# A minibinder against aspartate 1-decarboxylase

The target is aspartate 1-decarboxylase.

Target sequence: MMRTMLKSKIHGATVTECNLHYNGSITIDEMLLKASDILPFEKVHVVNLNNGARMETYVIEGKKNSGVIGMNGGMARWGYVGDKVLIISYAQIEEEKLKSYQPKVILVDEKNKLIDKWSR

Starting binder: GEEGEEEGEEGKAIAKVQAPIAFALMNAVQRMQNSLPKPSEAIRKQYELVQAYYREFQMEKSPKEKTKIFRPLLGAVAEFLPMYAAAIAQ

Structure prediction before any mutation:
Amino acid sequence: MMRTMLKSKIHGATVTECNLHYNGSITIDEMLLKASDILPFEKVHVVNLNNGARMETYVIEGKKNSGVIGMNGGMARWGYVGDKVLIISYAQIEEEKLKSYQPKVILVDEKNKLIDKWSR
Amino acid sequence: GEEGEEEGEEGKAIAKVQAPIAFALMNAVQRMQNSLPKPSEAIRKQYELVQAYYREFQMEKSPKEKTKIFRPLLGAVAEFLPMYAAAIAQ
Repeated sequence: MMRTMLKSKIHGATVTECNLHYNGSITIDEMLLKASDILPFEKVHVVNLNNGARMETYVIEGKKNSGVIGMNGGMARWGYVGDKVLIISYAQIEEEKLKSYQPKVILVDEKNKLIDKWSR
Repeated sequence: GEEGEEEGEEGKAIAKVQAPIAFALMNAVQRMQNSLPKPSEAIRKQYELVQAYYREFQMEKSPKEKTKIFRPLLGAVAEFLPMYAAAIAQ
């Protein structure tokens, strides 16, 4: 039996750009994508902590180490530059593979840089 | 010169006031841009310039360097406002 499991989470990212007239997507700094095991064009859920909105979109790779988190197209209607978001992806995992399954969760600071100490 | 040399402590105090102002201006500019159904290329480019300065302001750790970015941010906002005003008057 397949279960839909949390695969990846970027916790507490700050929105840096909102561009209503771009194609709908979320732009994410390449370093954050690699650290969280999220690929370009992967479907993600975005939860806006400032207003409670939940959205789905696909990922566009952003410039490495830029700290960019861009809400593009219709995404720009559901948040403001400076809002805090959660970026979440899921995977279908067979039950027999769950005993050692670990999702990839990362934390970032106000500049969208990885935090070394986060789980304590 | 000398009267302006309190960079360390005064710079931190100034940056503390500038941060909430920059945030409020960025949000207001975004609301204005989002209210336009088809903004001109000039307005879109000016909006992107405001965003770029705001991001640089946010990313800068040094209060002194933040203050240096704050002025061009204000300038970019000041240029955006009359473009917006002209657009809504039509």

Every structure and outcome here comes from computational prediction, not from measurement.

## The binder's loop beside target H21

The first candidate, P37D, parallels the starting design in predicted binding. Position 37 lies in the loop between the binder's first two helices, where proline only grazes target H21, and aspartate does the same. The added charge finds no partner on the target, and the starting sequence remains the best design so far.

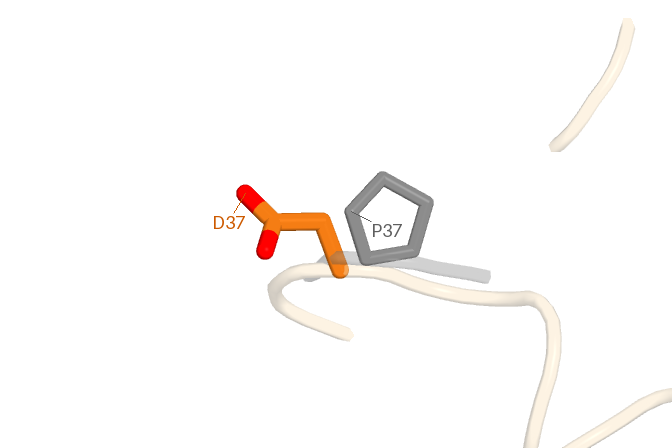
P37D, with the old side chain in gray and the new one in orange; target residues, blue in the close-ups, are too distant to be drawn here. The close-ups each come from a single predicted structure, whose polar contacts are dashed; the text goes by what most predictions agree on, which may be fewer bonds.

For P39H, two residues along the loop, the computed verdict is beneficial. Proline rests against target H21; histidine keeps that packing and adds a hydrogen bond to it, which a proline side chain cannot offer. That bond may explain the gain, although the binder also gives up the packing of N27 on target Y80 and of N34 on target L20, along with the hydrogen bond from E48 to target Y22. P39H is carried forward.

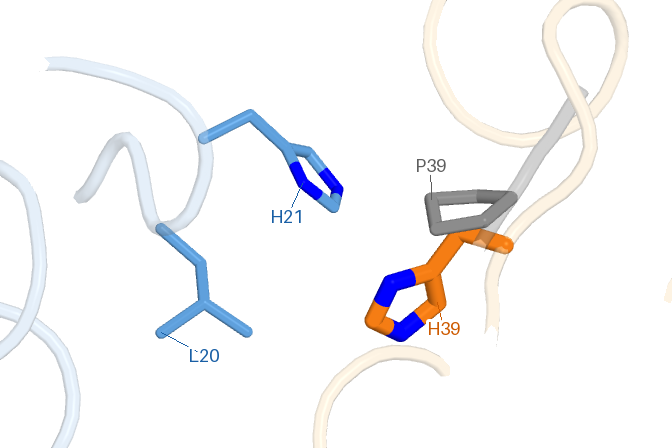
P39H, shown with target L20 and H21.

## The face of helices 1 and 2

After Q30S, in helix 1, predicted binding deteriorates sharply. The glutamine lies against target C18 and Y80 and hydrogen bonds to the backbone of G79 and V81. With serine, the binder cannot be placed reliably on the target. Serine is polar too, but it is probably too short to reach those backbone groups, so Q30 stays.

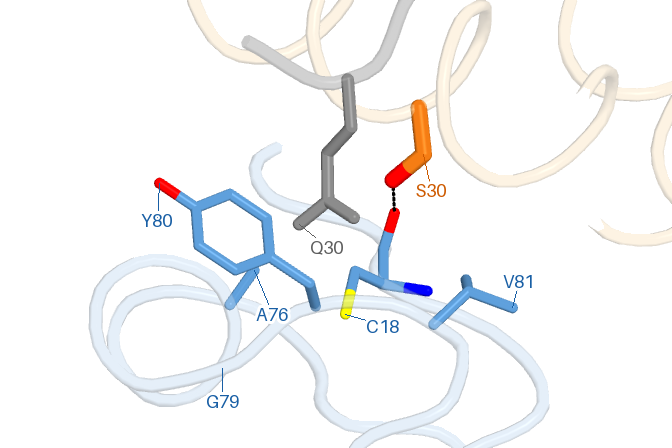
Q30S, shown with target C18, A76, G79, Y80 and V81.

Modelled binding after F23D is far worse than that of the best design so far. This helix 1 phenylalanine covers target G82, where the absence of a side chain lets a flat ring approach the backbone. The aspartate candidate has no trustworthy bound arrangement. A likely reason is that it both removes the ring and introduces a negative charge near a surface that includes target D83.

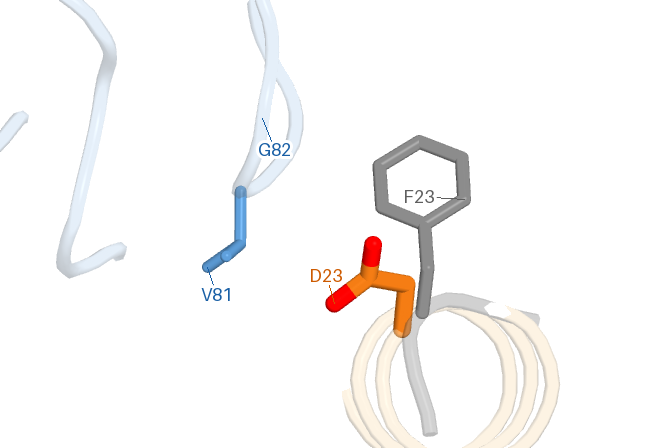
F23D, shown with target V81 and G82.

The Q51N candidate is expected to bind much less avidly than the best design so far. From helix 2, Q51 leans on target E17 and hydrogen bonds to N19 and the backbone of C18. Asparagine offers the same amide on a chain one carbon shorter, yet no dependable complex emerges, which suggests that reach matters here.

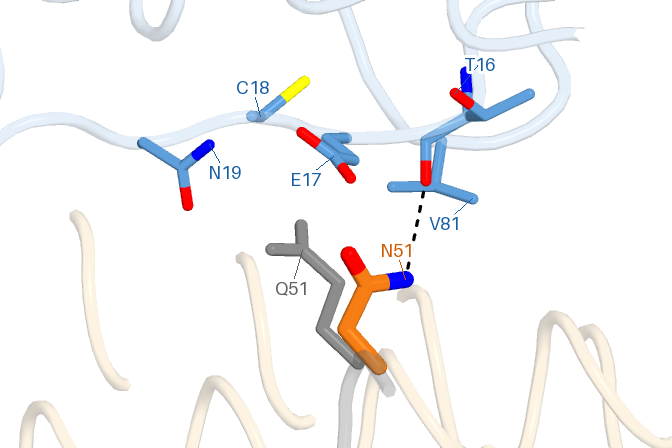
Q51N, shown with target T16, E17, C18, N19 and V81.

At the same position, Q51F greatly underperforms the best design so far in predicted binding. The binder's placement is again uncertain. A phenylalanine ring offers plenty of packing surface but can make neither of glutamine's hydrogen bonds, so bulk appears to be no substitute for the amide. Q51 is retained.

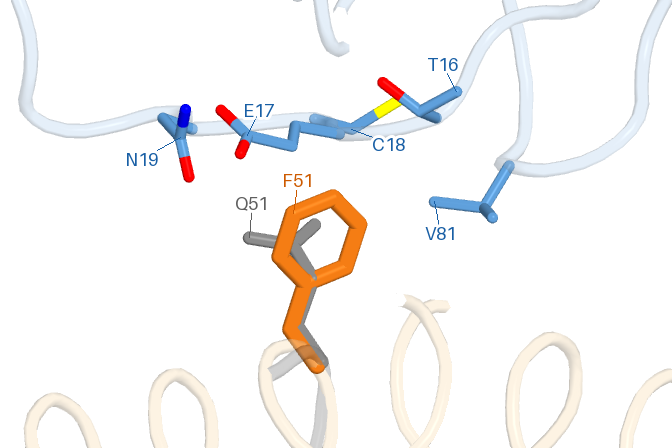
Q51F laid onto the earlier design's pose, with target T16, E17, C18, N19 and V81.

Back in helix 1, the replacement N27R is predicted to be beneficial. In the best design so far, N27 hydrogen bonds to the backbone of target V81. Arginine keeps that bond, lies along target Y80 and forms a salt bridge with D83, while binder Q30 and N34 each gain a hydrogen bond to the backbone of target A76. A long chain with a positive tip seems well suited to an aromatic ring with an acid nearby. N27R joins P39H.

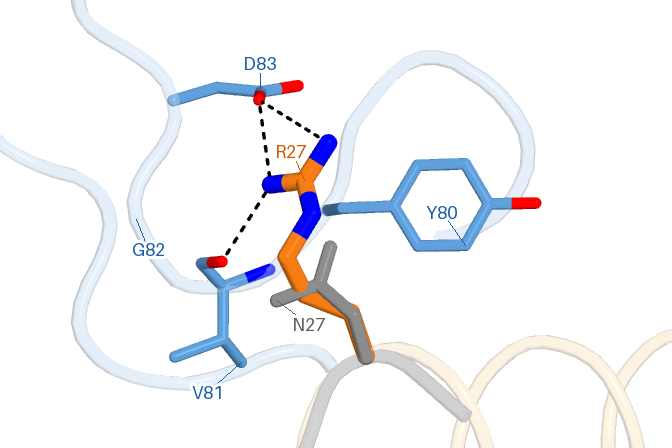
N27R, shown with target Y80, V81, G82 and D83.

## The loop and the adjoining helix ends

With L36F, modelled binding deteriorates. The loop leucine only brushes target R77, and the larger phenylalanine makes no lasting contact with the target. So small a change in contacts does not really explain the result. Leucine stays.

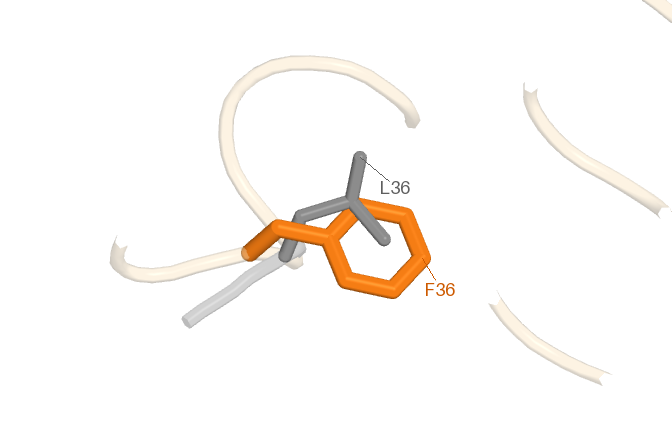
L36F, with no target residue near enough to be drawn.

Predicted binding after N34F is worse than that of the best design so far. Near the end of helix 1, the asparagine hydrogen bonds to the backbone of target A76. Phenylalanine trades this for packing against target C18, L20 and A76, while the bond from its own backbone to target R77 survives. Binder Q51 and M59 also gain packing, but R27 and Q30 lose their bonds to the backbone of target V81 and A76, respectively, and binder R55 stops packing against target E17. The added packing apparently does not repay the lost hydrogen bonds, and N34 is kept.

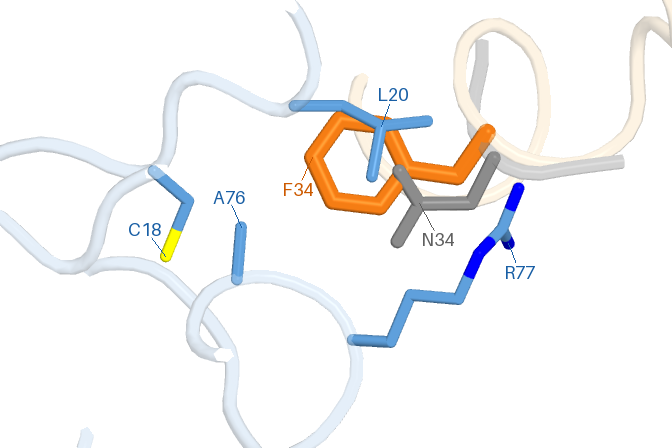
N34F, shown with target C18, L20, A76 and R77.

The L36E candidate is expected to bind less avidly than the best design so far. Glutamate could in principle pair with target R77, which the leucine just reaches, but it settles on no target residue, and binder R55 loses its packing on target E17. Since an aromatic and an acid both fare worse here, leucine may help shape the loop, though the contacts do not establish that.

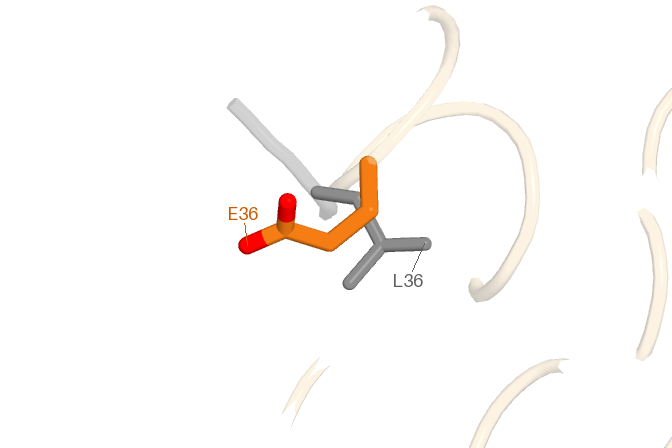
L36E, with no target residue near enough to be drawn.

R44I, in helix 2, outperforms the best design so far in computed binding. Both side chains sit against target H21, and the only other changes are losses: binder R55 gives up its packing and salt bridge with target E17. The contacts therefore do not account for the gain. Possibly a compact hydrophobic group is a better neighbor for the histidine ring than a flexible cation. R44I is carried forward with P39H and N27R.

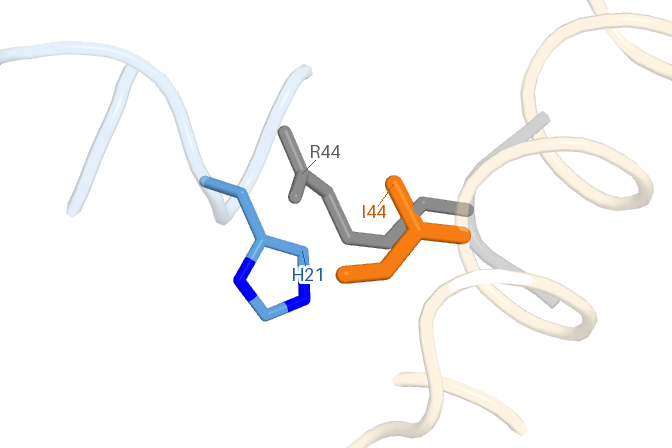
R44I, shown with target H21.

## Along the helix-loop-helix

For Q30I, the predicted effect is strongly detrimental. By now Q30 hydrogen bonds to the backbone of target A76, G79 and V81 while nestling against C18 and Y80. Isoleucine's branched hydrocarbon cannot make such bonds, and the candidate finds no convincing position on the target. Together with the serine result, this suggests that the site needs both length and a polar tip.

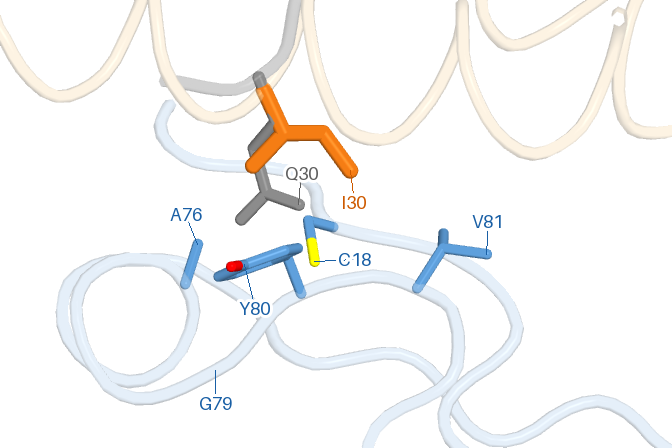
Q30I, shown with target C18, A76, G79, Y80 and V81.

After Y47A, computed binding falls steeply. The tyrosine reaches from helix 2 to hydrogen bond with the backbone of target C18, whereas alanine makes no persistent contact. Binder Q30 gains packing on target V81 but loses its bonds to A76 and G79, and the backbone of binder Q58 loses its bond to target K111. Tyrosine may thus help seat the wider interface, although this replacement cannot separate the role of its hydroxyl from that of its ring. Y47 stays.

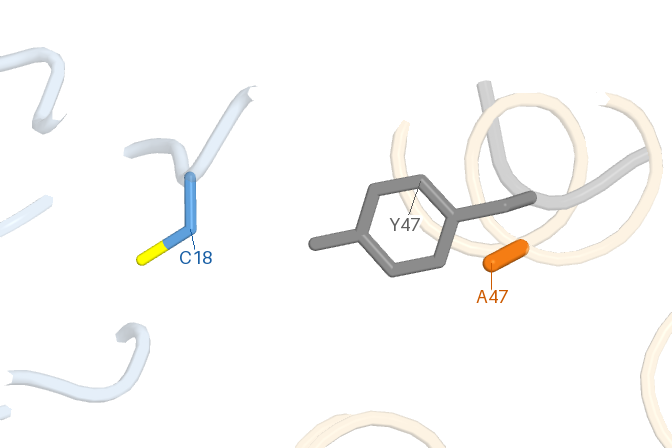
Y47A, shown with target C18.

With H39P, which restores the loop's original proline, predicted binding is worse than that of the best design so far. In this background both residues simply rest against target H21, so the hydrogen bond seen earlier is unlikely to be histidine's whole advantage. With proline, binder N34, E48 and M59 gain contacts with target L20, Y22 and K111, respectively, but F23 comes off target G82 and R27 loses its bond to the backbone of target V81. Histidine may favor a better overall seating of the binder, and it is kept.

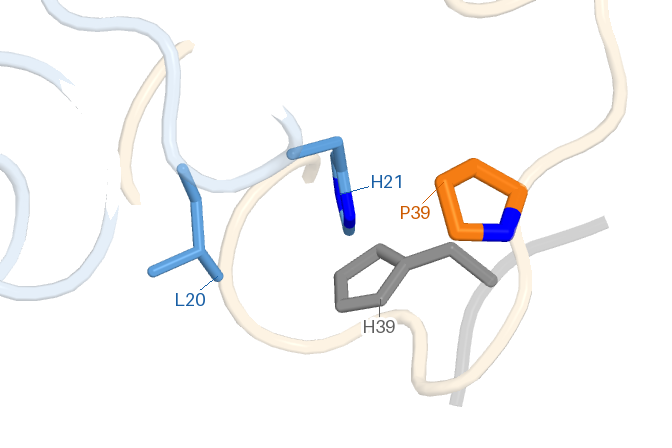
H39P, shown with target L20 and H21.

The A15V candidate is expected to bind about as well as the best design so far. Neither alanine nor valine at this helix 1 position holds a contact with the target, so the extra bulk presumably has nothing to act on. The replacement is not adopted.

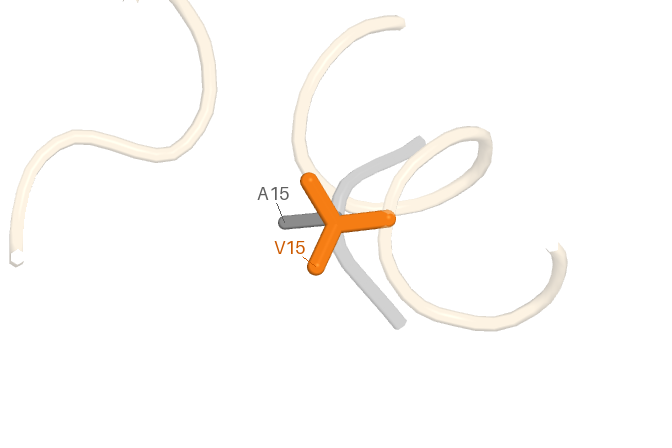
A15V, with no target residue near enough to be drawn.

R27L underperforms the best design so far in modelled binding. Leucine still lies against target Y80, but the salt bridge to D83 and the bond to the V81 backbone are gone. Binder F23 also leaves target G82, and Q30 and N34 lose their bonds to target A76. Covering the tyrosine seems to be only part of arginine's job, with its charged tip doing the rest.

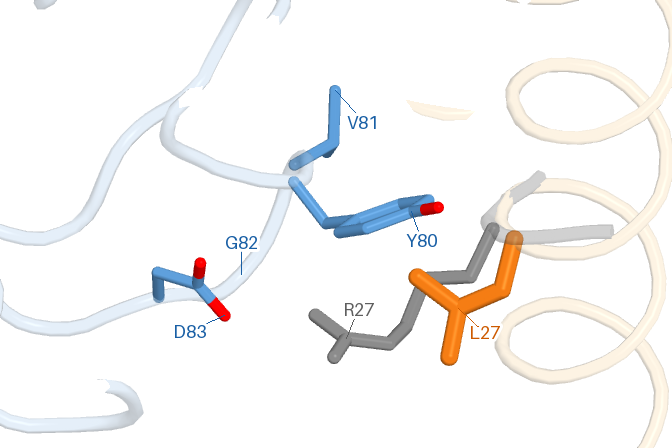
R27L, shown with target Y80, V81, G82 and D83.

The computed verdict on Q51R is severely detrimental. Glutamine's contacts with target E17, C18 and N19 give way to a complex too uncertain to interpret. Arginine might look like a natural partner for E17, but it is longer and its side chain cannot accept a hydrogen bond. With asparagine and phenylalanine also faring far worse, the site appears to need glutamine's particular size and bonding pattern.

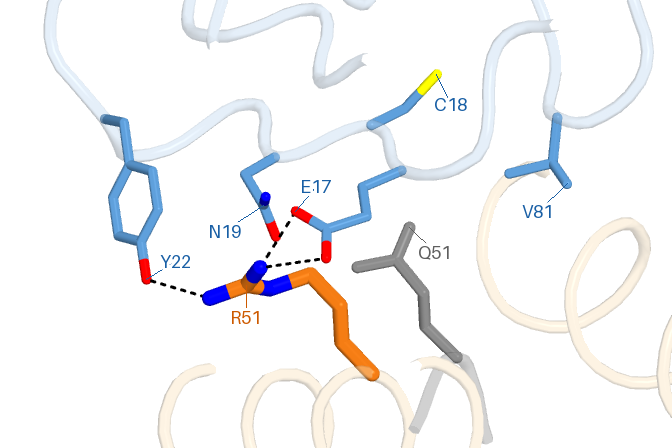
Q51R, shown with target E17, C18, N19, Y22 and V81.

## The whole interface

The best design overall is N27R+P39H+R44I. It is predicted to bind far better than the start, and its interface is modelled with confidence.

Final binder: GEEGEEEGEEGKAIAKVQAPIAFALMRAVQRMQNSLPKHSEAIIKQYELVQAYYREFQMEKSPKEKTKIFRPLLGAVAEFLPMYAAAIAQ

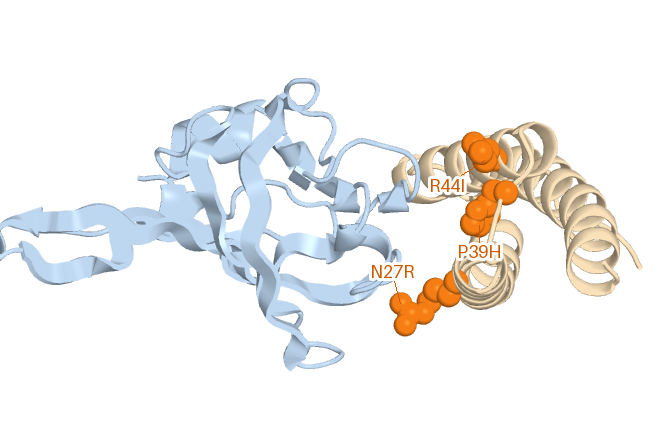
The final complex, with the target in pale blue, the binder in pale orange and the side chains changed by N27R+P39H+R44I as orange spheres.

The predictions favor a binder that reaches the target's exposed backbone with polar side chains of suitable length. Binder Q30 bonds to target A76, G79 and V81, and binder Y47 and Q51 both bond to target C18; every replacement tried at these positions is very costly. Binder N34 extends the network to target A76 and R77. Alongside it, the predictions prefer an aromatic ring to an acid at binder position 23, over target G82, and favor arginine at 27, spanning target Y80 and D83. Around target H21, they favor histidine at binder position 39 and isoleucine at 44. Binder M26 and Y54 against target V81, and R31 against target Y80, add packing whose importance is untested.

On the same predicted evidence, avoid shortening Q30, Y47 or Q51, exchanging the hydrogen bonding side chains at 27, 30, 34 or 51 for hydrophobic ones, or adding a charge merely because an opposite one lies nearby. Binder positions 15 and 37 tolerate the replacements tried, but sparse contact does not guarantee freedom: position 36 scarcely meets the target and still does best as leucine.